# Mutating a nanobody against ZapA

The target was the cell division protein ZapA from the Nitrospinae/Tectomicrobia group.

Target sequence: MEPNKVISVEIFGQQLHLKSAADPSYTAQLAEYVDGQIRKVSRQSNDPLKVVLLASMNIANELHEERKKQEETDEILSRRAESLLQRIERSF

Starting nanobody, numbered sequentially along the chain: QVQLQESGGGLVQAGGSLRLSCAVSGITSRPDFVYWYRQAPGKQRELVAIIYAGGRPDYADSAKGRFTISRDNTKNTVYLQMDNLKPEDTAVYYCNAIYKLQSYWGQGTQVTVSS

Predicted complex (target, then binder):
């Protein structure tokens, strides 16, 4: 038996056997998420390659938007910390 | 060889119903996704409905509430139940199946709705 588990999922109607150290329920959640993105694009195209490429672009965009949100949150927290330090320094 | 055969088209009066069938042959497992499209003379082909691998349906706005897509996996056949038909539904209806990431088309079936 291999050190990683082999987990079977279905994406775009395809049975995939994935080697993963991750929890099987988490891997199933990822597969459902990807399949959901494929269904969303399938309203626009019935070309399987195009569907997968567009779904991939949607996922990449979502990732980059979340990264931007994290950067903005970090900047806000940093400005708040600097402002507080300046107020403390001024009090002395 | 994967082949799709549509049937169930015909002439019907407005307000009537038809049930289209798409039989899929040459496969060893169920089709992955199945689409129904339609094309009226002089118009672009448009989506009507989708049935996904797990049996979940999806519909174009023009079909919601009037059409129902369904599947019988024991026969590898997909159905489009069309109710309350309107003259605007007149078109050639095509089924399109995705199987092992390949797209396959039927020949189409004519639906004509008279007023």
């Amino acid at each position: 038996m291999e050190p990683n588990k082999v987990i079977s999922v279905e994406i775009f109607g395809q049975q995939l056997h994935l080697k993963s150290a991750a929890d099987p329920s988490y891997t199933a959640q990822l597969a459902e998420y990807v399949d959901g993105q494929i269904r969303k694009v399938s309203r626009q195209s019935n070309d399987p390659l195009k569907v997968v490429l567009l779904a991939s672009m949607n996922i990449a965009n979502e990732l980059h938007e979340e990264r931007k949100k994290q950067e903005e949150t970090d900047e806000i927290l940093s400005r708040r910390a600097e402002s507080l330090l300046q107020r403390i320094e001024r009090s002395f | 060889q994967v082949q799709l055969q549509e049937s169930g088209g015909g002439l019907v009066q407005a307000g009537g119903s038809l049930r289209l069938s798409c039989a899929v042959s040459g496969i060893t497992s169920r089709p992955d996704f199945v689409y129904w499209y339609r094309q009226a003379p002089g118009k672009q082909r448009e989506l009507v409905a989708i049935i996904y691998a797990g049996g979940r349906p999806d519909y174009a706005d023009s079909a919601k509430g009037r059409f129902t897509i369904s599947r019988d996996n024991t026969k590898n056949t997909v159905y489009l139940q069309m109710d309350n038909l309107k003259p605007e539904d007149t078109a050639v209806y095509y089924c399109n199946a995705i199987y092992k990431l390949q797209s396959y088309w039927g020949q189409g079936t004519q639906v004509t709705v008279s007023s």

All structures and changes in binding described here came from computation, not experiment.

## Candidate 1: Y35->F, S103->A

The binder's Y35, in CDR1, hydrogen-bonded to the backbone of target S42 and S45 and lay against S42 and N46. S103, in CDR3, only grazed target N46 and P48.

This candidate came out far behind the starting design in the prediction, with no reliable placement on the target. Phenylalanine lacks tyrosine's hydroxyl, so lost hydrogen bonding was a plausible cause.

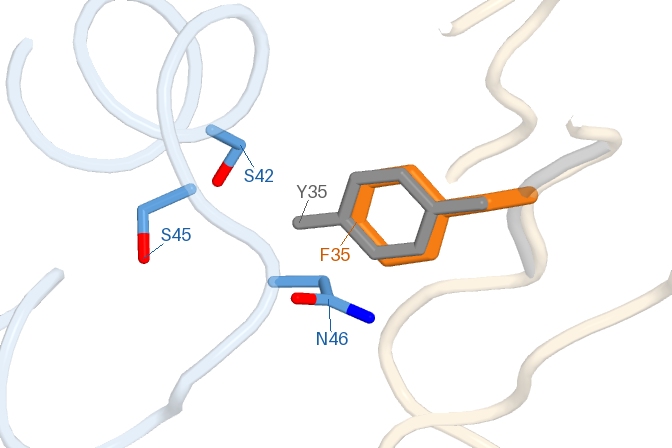
Y35->F overlaid on the earlier pose near target S42, S45 and N46, with the old side chain gray, the new one orange and target residues blue. Throughout, dashed lines are the polar contacts of just the one model drawn; the text goes by what most predictions agree on, which may be fewer bonds.

## Candidate 2: R30->Y, D58->S, Y59->N

Binder R30 formed a salt bridge with target E10. In CDR2, D58 formed another with target R43, which also hydrogen-bonded to the backbone of Y59.

The variant scored far below the start, still the running best, and its position was uncertain. Neutral replacements cannot keep salt bridges, which may explain the drop.

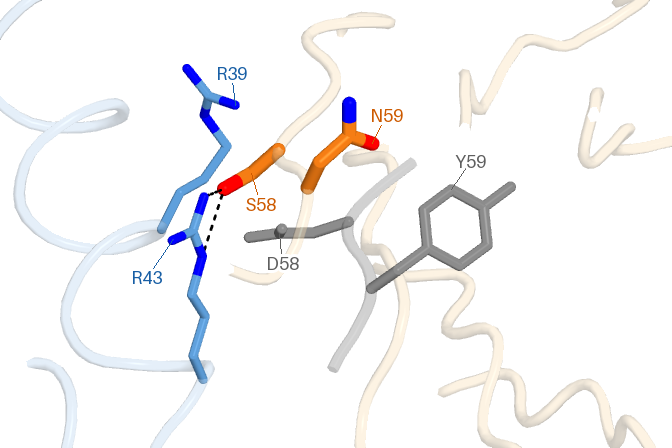
D58->S and Y59->N with target R39 and R43.

## Candidate 3: F33->V, Y52->N, S103->R

The binder's F33 rested against target F12, I38 and S42. Y52 leaned on target R39 and hydrogen-bonded to its backbone, while S103 sat at the margin.

The prediction put this combination far behind the start and found no convincing docking. Valine may have been too small to fill the space beside F12 and I38.

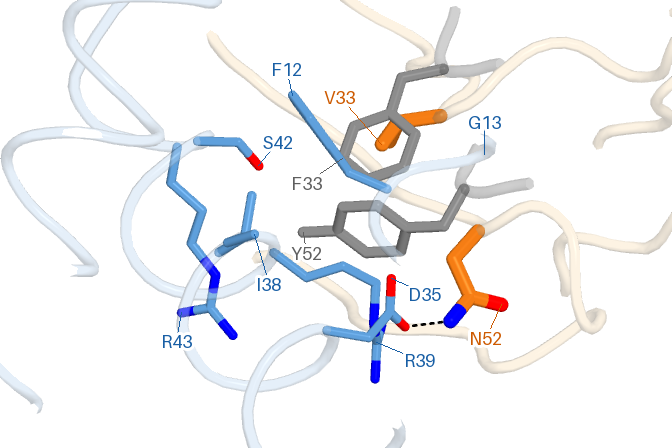
F33->V and Y52->N near target F12, I38, R39 and S42.

## Candidate 4: D32->V, F33->Y, Y52->K

Binder D32 touched target G13 and hydrogen-bonded to Q14. F33 occupied the patch formed by target F12, I38 and S42, and Y52 engaged R39.

This candidate scored above the start and became the running best, carrying all three mutations forward.

V32 gave up the Q14 bond but touched target F12 as well as G13. Y33 kept the old ring's contacts, added R39 and hydrogen-bonded to its backbone, while K52 lay against R39 without such a bond. Elsewhere, binder I98 reached target N46 and S103 bonded to that residue's backbone. Binder R56 no longer crowded the like-charged target R39, and D58 lost its salt bridge. Better nonpolar cover of F12 and relief of repulsion may both have helped, but no mutation was isolated.

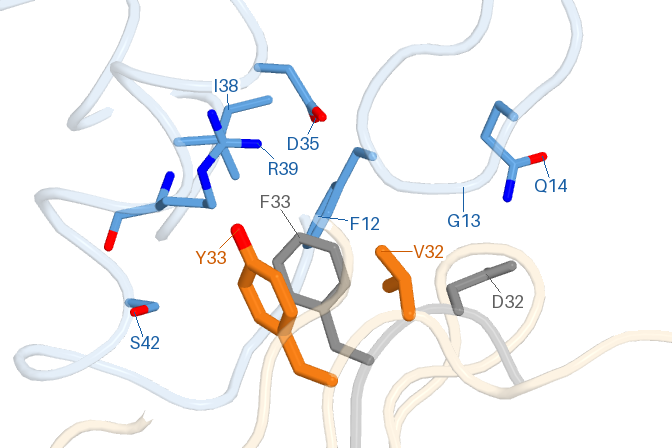
F33->Y and D32->V with target F12, G13, Q14, I38, R39 and S42.

## Candidate 5: Y33->I, D58->Y

Binder Y33 now spanned target F12, I38, R39 and S42, and D58 still touched target R43.

The pair fell far behind the running best in the prediction, without a dependable pose. Isoleucine offers neither a ring nor a hydroxyl, and the bulk added at 58 could also have interfered.

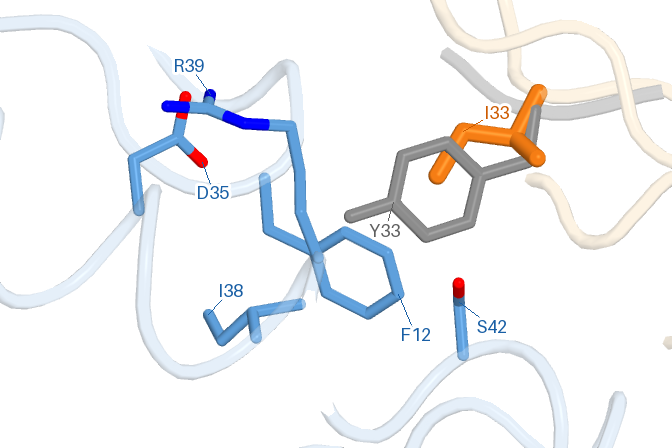
Y33->I overlaid on the earlier pose beside target F12, I38, R39 and S42.

## Candidate 6: Y33->Q, Y35->D

Both binder tyrosines hydrogen-bonded to the target backbone, Y33 at R39 and Y35 at S42 and S45.

Replacing them gave a candidate that scored far below the running best and could not be placed reliably. Glutamine and aspartate can form hydrogen bonds, but probably lacked the reach and broad surface of the rings.

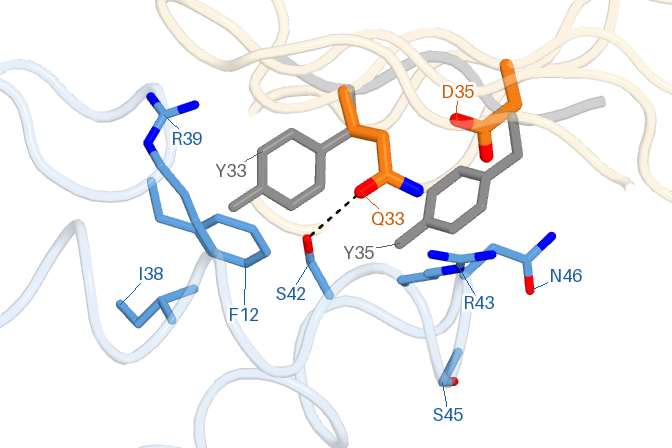
Y33->Q and Y35->D near target F12, R39, S42, S45 and N46.

## Candidate 7: Y35->F, L101->Y

Binder Y35 held its backbone bonds and touched target N46. L101, in CDR3, nestled against target F12 and Q14.

In the prediction, this variant came out far behind, with its docking unresolved. It shared only Y35->F with candidate 1, strengthening suspicion of the missing hydroxyl.

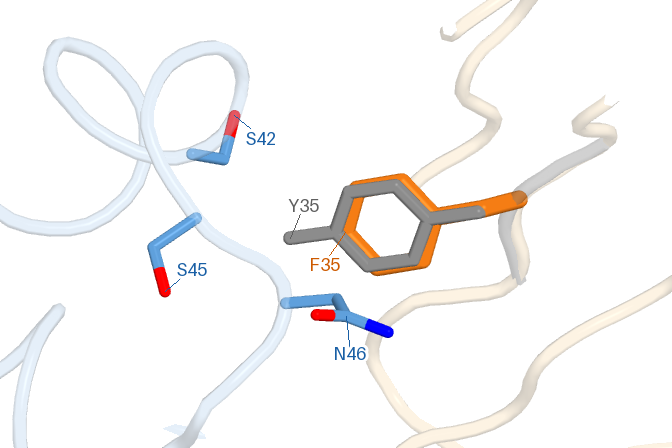
Y35->F overlaid on the earlier pose by target S42, S45 and N46.

## Candidate 8: Y33->W, Y35->K, I50->V

Alongside the two backbone-bonding tyrosines, this candidate altered binder I50, which lay against target S42 and R43.

It scored far below the running best, and no trustworthy complex emerged. Tryptophan may have crowded the F12 patch, while flexible lysine would poorly mimic a rigid tyrosine.

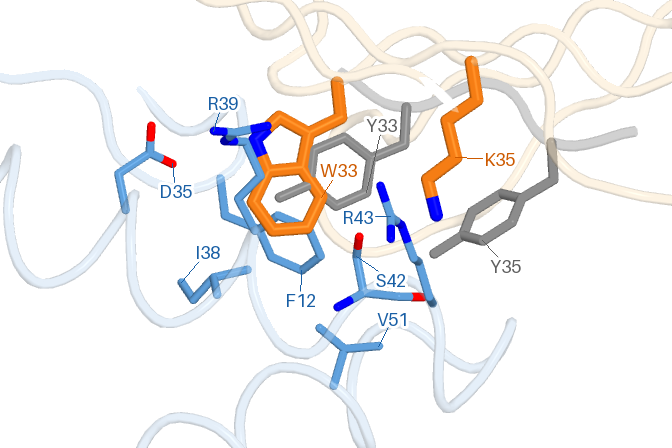
Y33->W and Y35->K near target F12, I38, R39, S42 and R43.

## Candidate 9: V32->I, Y35->G, L101->I

Binder V32 and L101 both touched target F12, and Y35 bonded to the backbone of target S42 and S45.

The prediction left this candidate far behind the running best, with no settled position. The isoleucines were conservative swaps, so removing the whole side chain at 35 seemed the likelier cause.

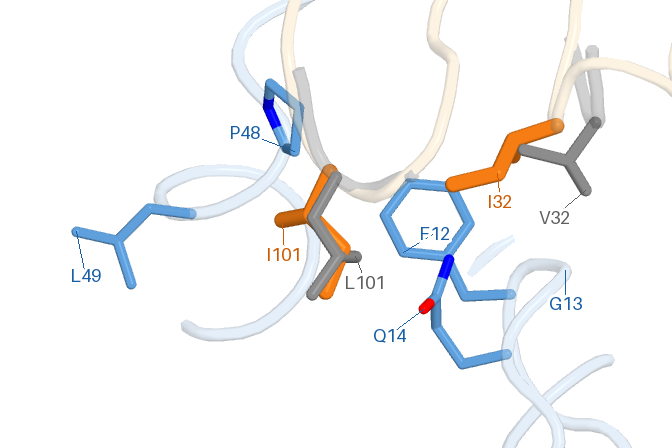
V32->I and L101->I overlaid on the earlier pose near target F12, G13, Q14 and P48.

## Candidate 10: Y33->F, G55->D, I98->L

Binder Y33 bonded to the backbone of target R39, a residue that G55 only brushed. I98 sat against target F12, N46 and P48.

These mutations scored far below the running best and gave no credible pose. The start had docked with F33, so the lost hydroxyl was probably not the whole story; reshaping 98 or restricting the loop at 55 may have contributed.

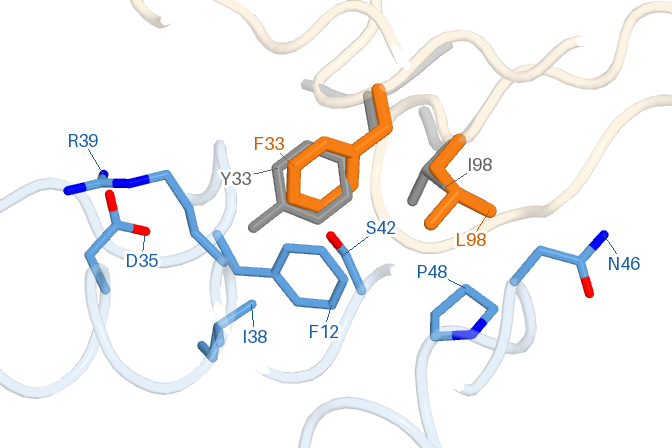
Y33->F and I98->L with target F12, I38, R39, N46 and P48.

## Candidate 11: Y35->F, G54->D, Y59->H

Binder Y35 bonded to target S42 and S45, while the backbones of G54 and Y59 hydrogen-bonded to target R39 and R43, respectively.

This set came out far behind in the prediction, its placement doubtful. Backbone bonds can survive a side-chain swap, which again pointed toward Y35.

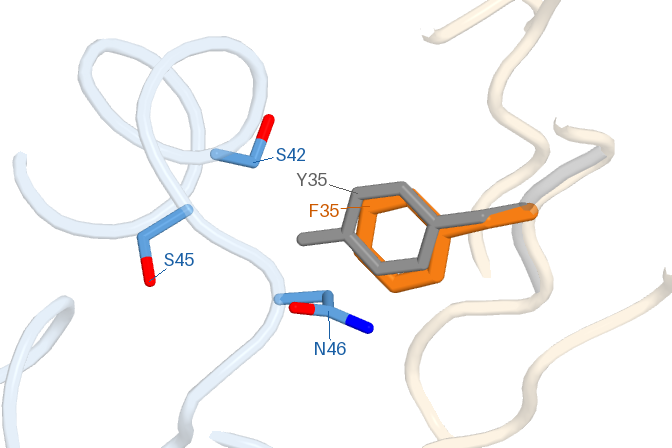
Y35->F overlaid on the earlier pose next to target S42, S45 and N46.

## Candidate 12: D58->H, N96->L, S103->T

Binder D58 touched target R43. In CDR3, N96 hydrogen-bonded to target N46, and S103 to its backbone.

Although both CDR1 tyrosines remained, the candidate scored far below the running best and lacked a reliable pose. Leucine cannot hydrogen-bond through its side chain and may have left N46 without a polar partner.

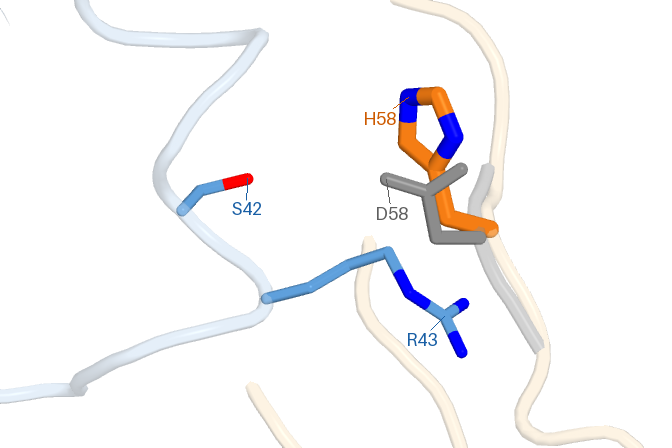
D58->H overlaid on the earlier pose near target S42 and R43.

## Candidate 13: Y35->E, G54->S

Binder Y35 bonded to backbone atoms of target S42 and S45, and G54 used its own backbone to bond to target R39.

The prediction placed the pair far behind, with no clear binding mode. Charged glutamate cannot donate a hydrogen bond to a backbone carbonyl, as tyrosine can, and is costly to bury.

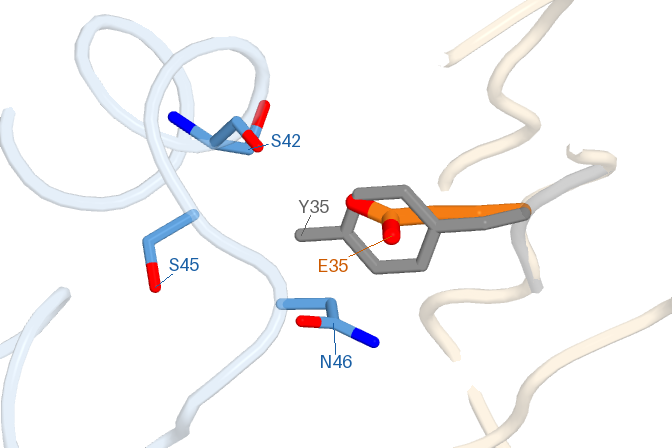
Y35->E overlaid on the earlier pose beside target S42, S45 and N46.

## Candidate 14: Y33->F, G54->R, D58->N

Binder Y33 and G54 each hydrogen-bonded with target R39, and D58 rested on target R43.

The result scored far below the running best, and its docking was uncertain. Losing the hydroxyl at 33 or the acid at 58 might have weakened the hold near those arginines, but the contacts did not single out a cause.

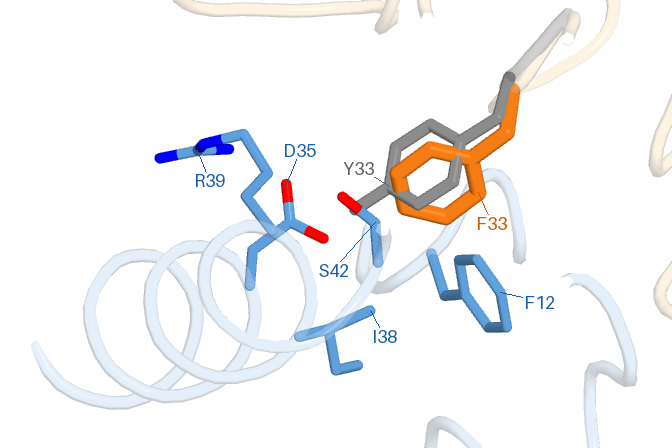
Y33->F overlaid on the earlier pose near target F12, I38, R39 and S42.

## Candidate 15: V32->F, Y35->F, G54->Y

Binder V32 met target F12 and G13, Y35 bonded to target S42 and S45, and G54 to target R39.

This aromatic trio came out far behind in the prediction and could not be positioned dependably. Bulk at 32 may have compounded the loss of the hydroxyl at 35.

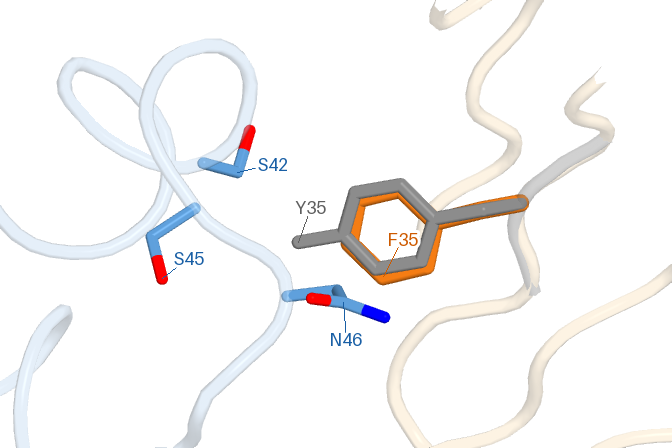
Y35->F overlaid on the earlier pose with target S42, S45 and N46.

## Candidate 16: V32->I, Y35->D

Binder V32 covered target F12 and G13, while Y35 reached target S42, S45 and N46.

The candidate scored far below the running best, without a believable pose. Isoleucine adds only one carbon, so the short, charged aspartate was the stronger suspect.

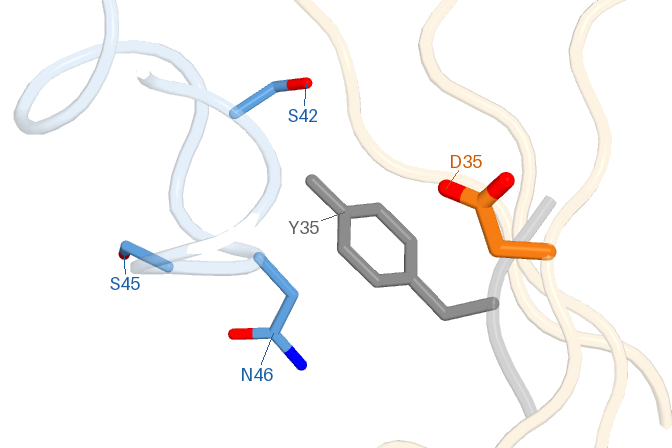
Y35->D near target S42, S45 and N46.

## Candidate 17: G54->R, N96->S

The backbone of binder G54 hydrogen-bonded to target R39, and N96 both touched and hydrogen-bonded to target N46.

This pair came out ahead in the prediction, and both mutations entered the running best.

R54 formed salt bridges with target E32 and D35, although it sat near the like-charged R39. S96 kept a hydrogen bond to N46 with a smaller side chain. Binder W105 gained contact with target N46 and Y35 with S45, while Y59 and S103 lost their hydrogen bonds.

Attraction to the acidic pair plausibly outweighed the repulsion, though neither mutation was tested alone. G54->R had also appeared in candidate 14, so any benefit seemed to depend on the accompanying residues.

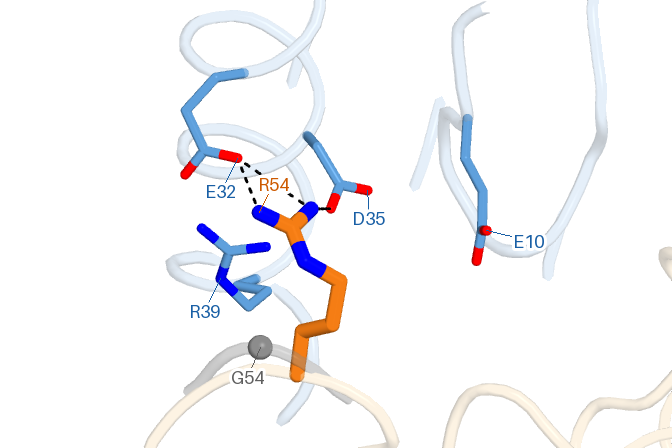
G54->R with target E32, D35 and R39.

## The final design

Candidate 17 was the overall best, carrying D32->V, F33->Y, Y52->K, G54->R and N96->S. It scored far above the start, with moderate confidence in its predicted interface.

Final sequence: QVQLQESGGGLVQAGGSLRLSCAVSGITSRPVYVYWYRQAPGKQRELVAIIKARGRPDYADSAKGRFTISRDNTKNTVYLQMDNLKPEDTAVYYCSAIYKLQSYWGQGTQVTVSS

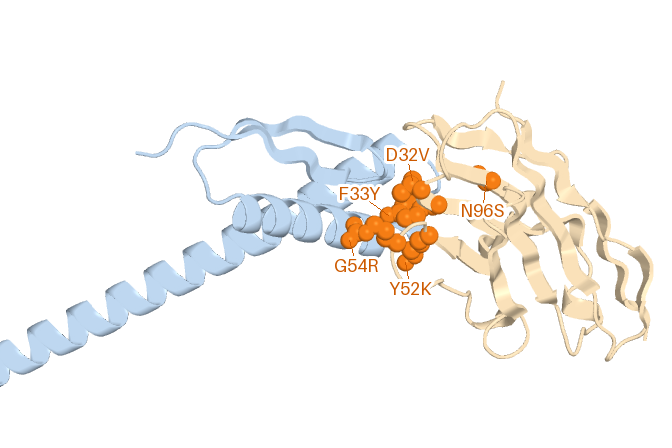
The whole final complex, with the target pale blue, the binder pale orange and side chains that differ from the start as orange spheres.

## What this target wants from a binder

The predictions favored tyrosines at binder positions 33 and 35. Y33 covered target F12 and I38 and bonded to the backbone of R39, while Y35 bonded to the backbone of S42 and S45. Aliphatic V32, I98 and L101 surrounded target F12, and L47 and I50 lay against target R43.

They also favored arginine at binder position 54, facing target E32 and D35, together with a small hydrogen-bonding residue at 96 for target N46, which binder Y37 and W105 flanked.

The predictions argued most consistently against replacing Y35, even with phenylalanine. Every candidate that replaced Y33 or D58 also fell far behind, although D58 made no clear contact in the final complex. Because mutations always came in groups, these cautions remain inferences.